# Changes to a nanobody against a DUF35 domain-containing protein

The target was a DUF35 domain-containing protein from Thermoproteaceae.

Target sequence: MRRVKYFPEVMEIEAYVYTAGPVGTKWLEALESGRLTAAYCPKCGRLYMPPKMYCPHDFQEVTELREVAPLGVVETYTVIHRDFYGEPLKEPRVLAFIKFPGVEGGLIHYVKTDRPRVGMKVRPRWRADRRGLVTDIEYFEEA

Starting nanobody, numbered sequentially along the chain: QVQLVESGGGLVQPGRSLRLSCAASGYDLSLYNVAWYRQAPGKQRELVASITYSDKTDYADSVKGRFTISRDNGKNTVYLQMNSLKPEDTAVYYCNVLTPEYWGQGTQVTVSS

Here is the predicted structure of the unmutated complex.
């Protein structure tokens, strides 16, 4: 029986772009430059990742970004043993929700580790050939 | 758990200067964006100045040119240098690492003749 093929990674990347708007475009440009940023509310100083167009606490429009330290903490994770088509992966992949100091929200991204755990400190490993995509971070690794 | 301690406030005459300190224990402030806020009686707390972990600064319009935020990561401390103080700067000043649960006690600044 032949399986129907899907392109979920393209849709996930495009969904990130659709949620970003103008401040999200700046956010992706910062990633292309190897900088991790968060949306900055000028009224209260709060930081949001992924970027938001309005501060939910102050209803202030958010148009600016600030750099954040590229040291994250794994809040939760799952271990993926099969690809989308059900084929066993050569090595399991760790997909984590990663929080950053002083930032509301976080990132969902892969972590390269054979010992994933909640509270694990991680840092981004950047691609050299960046294109303004979330995948400009190739993976996070234990810091 | 997390402790932020503001200090350096006091009673001063208009035109004088004060330097506020925000010292942390349990935090490595070099990893955080840090901000100073102030709250005058009967008013909402307002952002005064902020500094990123990479030392980029930002200021409220009412204090630009008079206040300077800085950090000393060796002392795990952030400072607010307040020059040319005016009576309208009278407030309790707070520092925060941009999480709403981690307010210090604040330090009172009173500018009065």
């Amino acid at each position: 029986m032949r399986r129907v093929k899907y392109f979920p990674e393209v849709m996930e990347i495009e969904a990130y772009v659709y949620t970003a708007g103008p401040v999200g475009t700046k956010w992706l440009e910062a990633l292309e430059s190897g900088r991790l940023t968060a949306a900055y509310c000028p009224k209260c100083g709060r930081l949001y990742m992924p970027p938001k167009m309005y501060c939910p606490h102050d209803f202030q429009e958010v148009t600016e970004l600030r750099e954040v330290a590229p040291l994250g903490v794994v809040e939760t994770y799952t271990v993926i043993h099969r690809d989308f088509y059900g084929e066993p992966l050569k090595e399991p992949r760790v997909l984590a929700f990663i929080k950053f100091p002083g930032v509301e929200g976080g990132l969902i991204h892969y972590v390269k580790t054979d010992r994933p755990r909640v509270g694990m400190k991680v840092r981004p490993r950047w691609r050299a050939d960046r294109r303004g995509l979330v995948t400009d971070i190739e993976y996070f690794e234990e810091a | 758990q997390v402790q932020l301690v503001e200090s350096g406030g006091g009673l001063v005459q208009p035109g004088r200067s004060l330097r506020l300190s925000c010292a942390a224990s349990g935090y490595d402030l070099s990893l955080y964006n840090v901000a100073w806020y102030r709250q005058a009686p009967g008013k909402q707390r307002e952002l005064v100045a902020s500094i990123t972990y990479s030392d980029k600064t930002d200021y409220a319009d009412s204090v630009k040119g008079r206040f300077t935020i800085s950090r000393d990561n060796g002392k795990n401390t952030v400072y607010l240098q307040m020059n040319s103080l005016k009576p309208e700067d009278t407030a309790v000043y707070y520092c925060n690492v941009l999480t709403p649960e981690y307010w210090g006690q604040g330090t009172q600044v009173t500018v009065s003749s």

All structures and binding outcomes here were predicted by computer, and none was measured.

## Mutant 1: L31G

L31G, in the nanobody's CDR1, was expected to hurt binding badly. Leu31 had rested against the target's Ala69 and Leu71, and with glycine no reliable complex emerged. Losing the side chain probably removed a hydrophobic contact and loosened the loop. The starting sequence remained the working design.

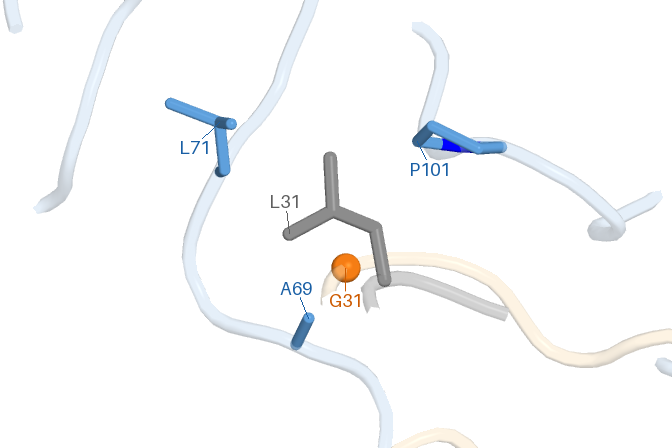
L31G beside target Ala69, Leu71 and Pro101, with the old side chain gray, the new one orange and target residues blue. The close-ups each come from a single predicted structure, whose polar contacts are dashed; the text follows the consensus of the predictions, so the two can differ.

## Mutant 2: Y32W and Y53V

Together, Y32W in CDR1 and Y53V in CDR2 were expected to hurt greatly, and neither was kept. Tyr32 had covered target Pro101 and Gly102, while Tyr53 lay along the target stretch from Glu67 to Pro70. The mutant could not be placed with confidence. One side chain grew and the other shrank, so this result alone could not assign the blame.

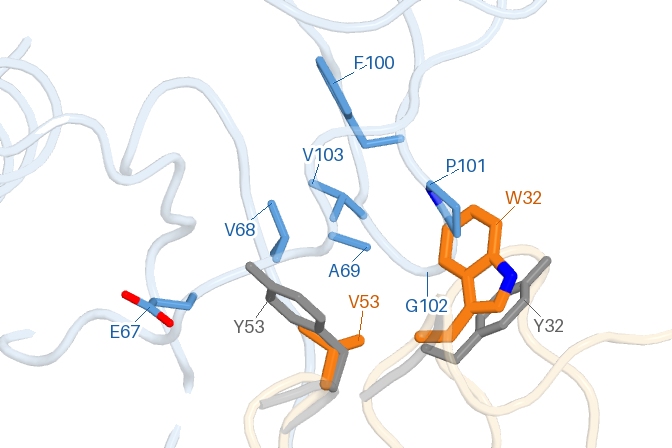
Y32W and Y53V, overlaid on the earlier pose, near target Glu67 to Ala69 and Phe100 to Val103.

## Mutant 3: N33E

Another large setback was predicted for N33E in CDR1, which was discarded. Asn33 had touched target Leu47 and hydrogen-bonded to the backbone of target Glu67. Glutamate left no dependable pose, perhaps because it cannot donate a hydrogen bond as asparagine can, or because its negative charge suited this spot poorly.

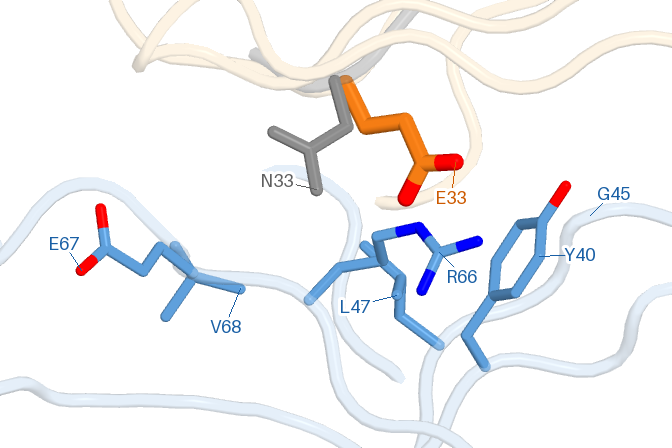
N33E, superimposed on the earlier pose, among target Tyr40, Gly45, Leu47 and Arg66 to Val68.

## Mutant 4: L31V

L31V was expected to help, and this mutant became the working design. Where leucine had met target Ala69 and Leu71, valine sat against target Pro101. Unlike glycine, it preserved a nonpolar side chain, which may have been what this hydrophobic patch required.

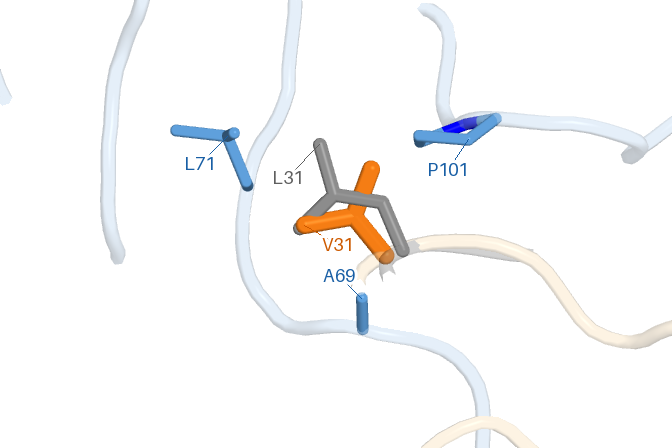
L31V with target Ala69, Leu71 and Pro101.

## Mutant 5: T99G

In CDR3, T99G was expected to hurt and was not adopted. Thr99 had leaned on target Gly102. Gly99 instead formed a backbone-to-backbone hydrogen bond with target Gly45, and the nanobody's Leu98 reached target Tyr40. These new partners suggested a shift in position that did not repay the loss of threonine's contact.

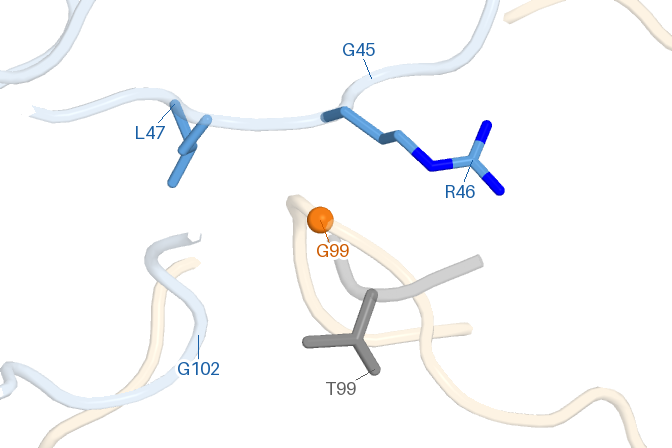
T99G, with the old nanobody overlaid on the new pose, near target Gly45 to Leu47 and Gly102.

## Mutant 6: Y53D

The CDR2 change Y53D was expected to hurt severely, so tyrosine stayed. Its ring had spanned target Glu67, Val68, Ala69 and Pro70, and without it the binding geometry became uncertain. A short, charged aspartate would cover little of this mostly nonpolar stretch and might also repel Glu67.

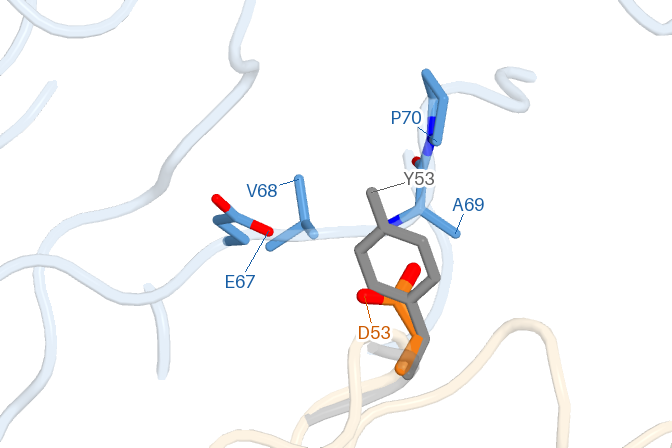
Y53D, placed on the earlier pose, alongside target Glu67 to Pro70.

## Mutant 7: S54T

Although chemically modest, S54T in CDR2 was expected to hurt a great deal and was dropped. Ser54 had hydrogen-bonded to target Glu67 in the starting design. Threonine retained a hydroxyl group, yet yielded no convincing complex. Its extra methyl group may have crowded the site or strained the loop.

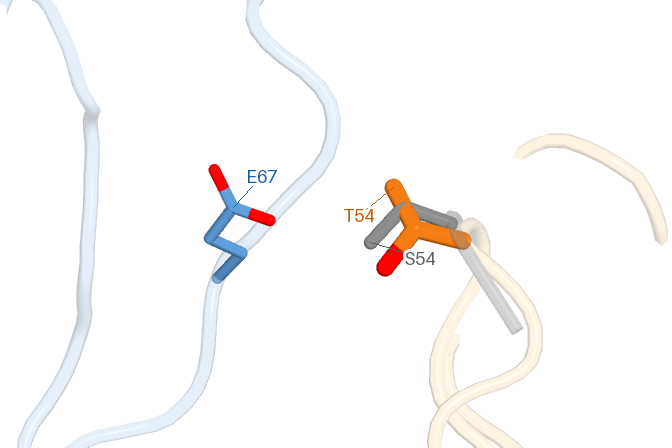
S54T next to target Glu67.

## Mutant 8: Y32W

On its own, Y32W was expected to hurt heavily, and Tyr32 was retained. The fit against target Pro101 and Gly102 gave way to an unreliable pose. This change was therefore damaging even without Y53V, possibly because tryptophan's larger ring system did not fit so near the target's backbone.

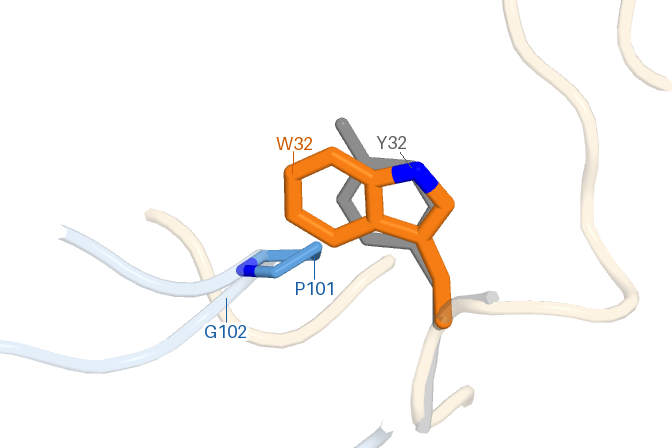
Y32W, overlaid on the earlier pose, beside target Pro101 and Gly102.

## Mutant 9: T52D

The prediction for T52D in CDR2 was that it would help, and it joined Val31 in the working design. Like threonine, aspartate lay against target Arg66, but it added a hydrogen bond to the backbone of target Glu67. A negative charge beside arginine was plausibly favorable too.

Elsewhere, the nanobody's framework Leu47 settled onto target Lys43, Cys44 and Gly45. The gain came despite nanobody Asp58 losing its salt bridge to Arg66 and nanobody Leu98 leaving Gly45.

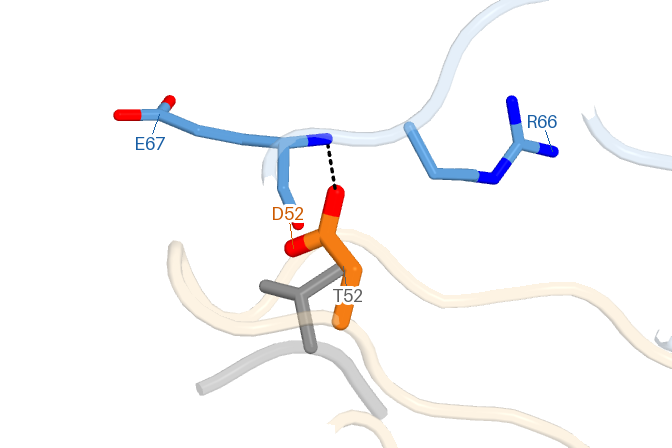
T52D with target Arg66 and Glu67.

## Mutant 10: V31L and N33R

Two CDR1 changes, V31L and N33R, were together expected to help, and both entered the working design. Val31 had by then been touching target Ala69, and the restored leucine reached both Ala69 and Pro101. Arg33 gave up asparagine's contacts with target Leu47 and the Glu67 backbone, lying instead against target Tyr40 and Gly45. Arginine's long chain and flat tip can pack well on an aromatic ring, but neither change was tested alone in this background, so neither could take the credit.

The nanobody's Tyr32 also gained contact with target Gly102, its Leu98 met target Arg46, and its Asp58 recovered the salt bridge to target Arg66. In the framework, Tyr37 lost a hydrogen bond to the backbone of target Cys44, and Leu47 withdrew from target Lys43 and Cys44.

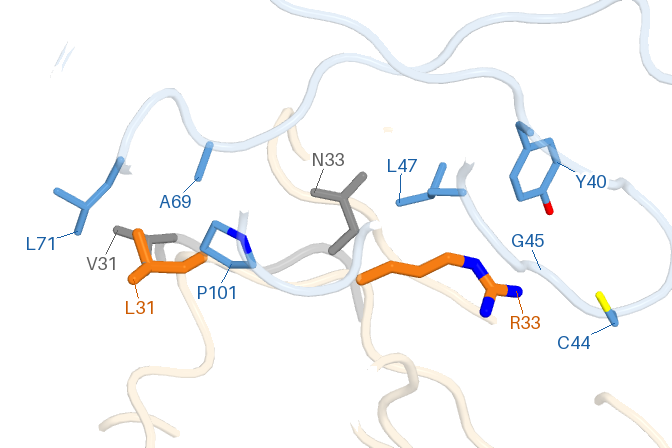
V31L and N33R among target Tyr40, Gly45, Leu47, Ala69, Leu71 and Pro101.

## Mutant 11: L98P

L98P in CDR3 was expected to hurt substantially and was set aside. Proline kept leucine's contact with target Arg46 and added Gly45, so the local contacts did not explain the result. Its rigid ring may have distorted the loop. The nanobody's Arg33 gained a hydrogen bond to target Tyr40 but also approached target Arg66, a potentially repulsive pairing of positive charges.

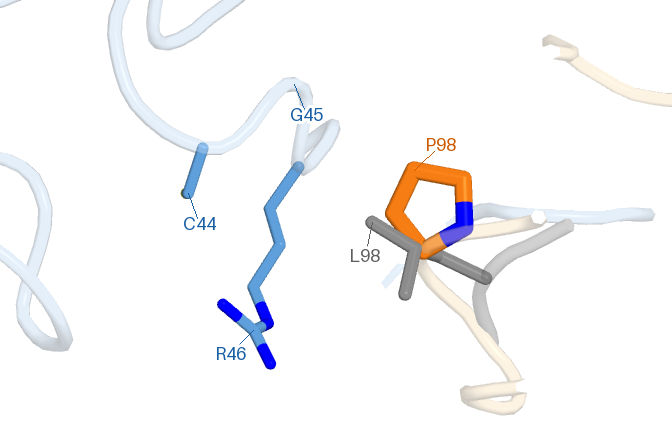
L98P beside target Cys44, Gly45 and Arg46.

## Mutant 12: S54V

With S54V the expected harm was large, and serine was kept. Ser54 by then only grazed target Glu67, as did valine. Farther away, the nanobody's Glu101 lost its salt bridge to target Arg46, while its Arg33 and Tyr37 gained hydrogen bonds to the target backbone and its Asp58 met target Tyr40. Valine and threonine both branch next to the backbone, so their shared poor showing may have reflected loop shape more than direct contact.

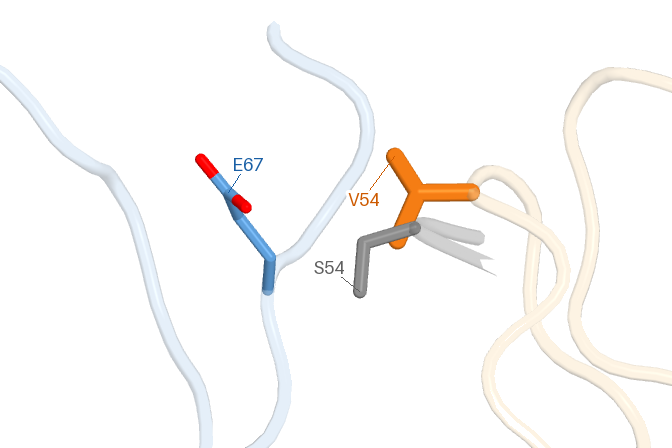
S54V near target Glu67.

## Mutant 13: T99G

Retested in the newer working design, T99G was expected to hurt sharply and was again rejected. Thr99 now nestled against target Gly102, Val103 and Glu104, with a backbone-to-backbone hydrogen bond to Gly102 and another hydrogen bond to Glu104. Glycine produced no trustworthy pose. Threonine had more contacts to lose than before, which may explain the heavier cost.

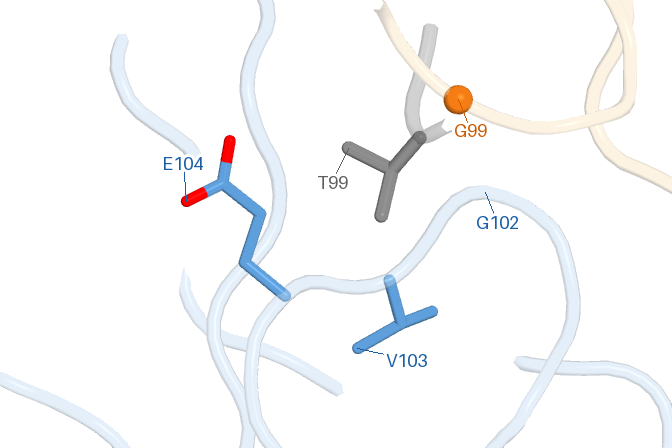
T99G with target Gly102, Val103 and Glu104.

## Mutant 14: L98P and T99G

Combining L98P with T99G was expected to hurt markedly, leaving the working design unchanged. Leu98's packing on target Arg46 became a glancing proline contact with Gly45 and Arg46. Gly99 merely brushed target Gly102 and Val103, without threonine's hydrogen bonds. New contacts from the nanobody's Arg33, Tyr37 and Asp52 apparently could not compensate for the slackened CDR3.

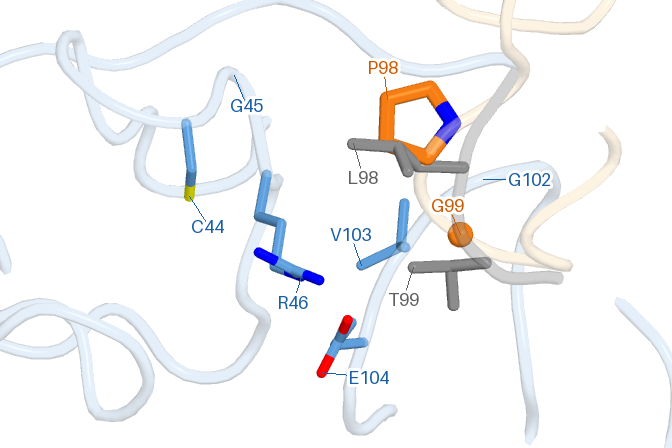
L98P and T99G near target Cys44 to Arg46 and Gly102 to Glu104.

## Mutant 15: D55G

D55G in CDR2 was expected to make little difference, and the working design kept its aspartate. Neither residue made lasting contact with the target, which probably explained the tolerance.

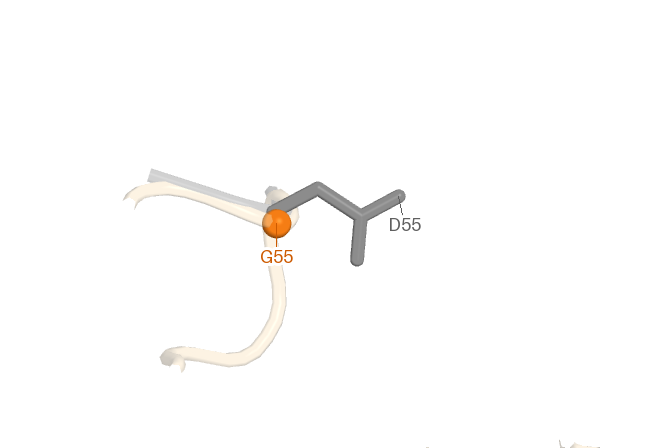
D55G, with no target residue close enough to be drawn.

## Mutant 16: D55G and T99G

The pairing of D55G and T99G was expected to hurt badly and was not carried forward. Asp55 had no persistent partner, whereas Thr99 had held target Gly102 to Glu104, and the mutant lacked a credible pose. The single mutants pointed to T99G as the likely cause.

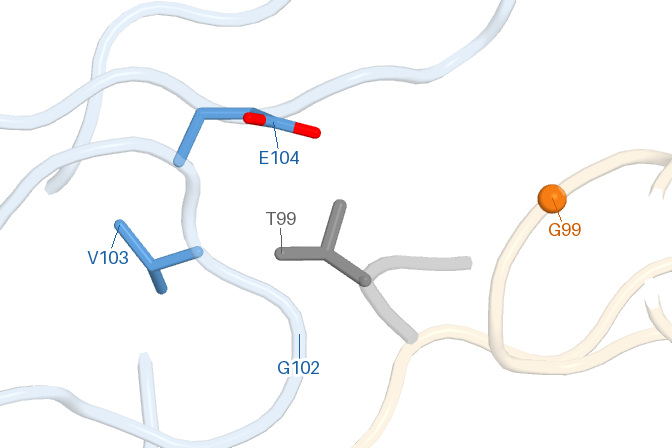
T99G from this double mutant, superimposed on the earlier pose, beside target Gly102 to Glu104.

## The final design

The best design overall was mutant 10, with a confidently modelled interface and far better predicted binding than the start. Since position 31 had returned to leucine, it differed from the starting nanobody only by N33R and T52D.

Final sequence: QVQLVESGGGLVQPGRSLRLSCAASGYDLSLYRVAWYRQAPGKQRELVASIDYSDKTDYADSVKGRFTISRDNGKNTVYLQMNSLKPEDTAVYYCNVLTPEYWGQGTQVTVSS

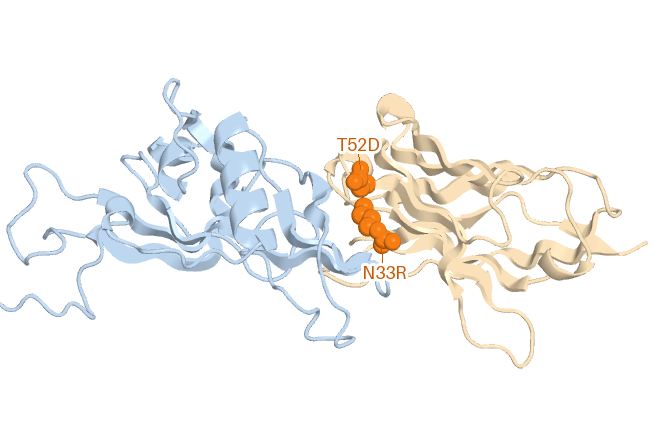
The whole final complex, with the target pale blue, the nanobody pale orange and the side chains that differ from the start as orange spheres.

## What the predictions favored for this target

The predictions favored nonpolar and aromatic side chains over the target's loops: leucine or valine at nanobody position 31 near Ala69 and Pro101, Tyr32 on Pro101 and Gly102, and Tyr53 along Glu67 to Pro70. The target's arginines were met by acidic nanobody residues, with Asp52 and Asp58 both forming salt bridges to Arg66 in the final model, and Glu101 pairing with Arg46. Nanobody Lys56 remained near Arg66, a like-charge contact that went untested.

Nanobody Arg33, favored in combination with Leu31, covered target Tyr40 and Gly45. In CDR3, the models preferred Leu98 against target Arg46 and the small, hydrogen-bonding Thr99 against target Gly102 to Glu104.

Within the nanobody, the predictions argued against glycine at 31 or 99, tryptophan at 32, glutamate at 33, aspartate at 53, proline at 98, and threonine or valine in place of Ser54. Position 55 tolerated glycine but gained nothing from it.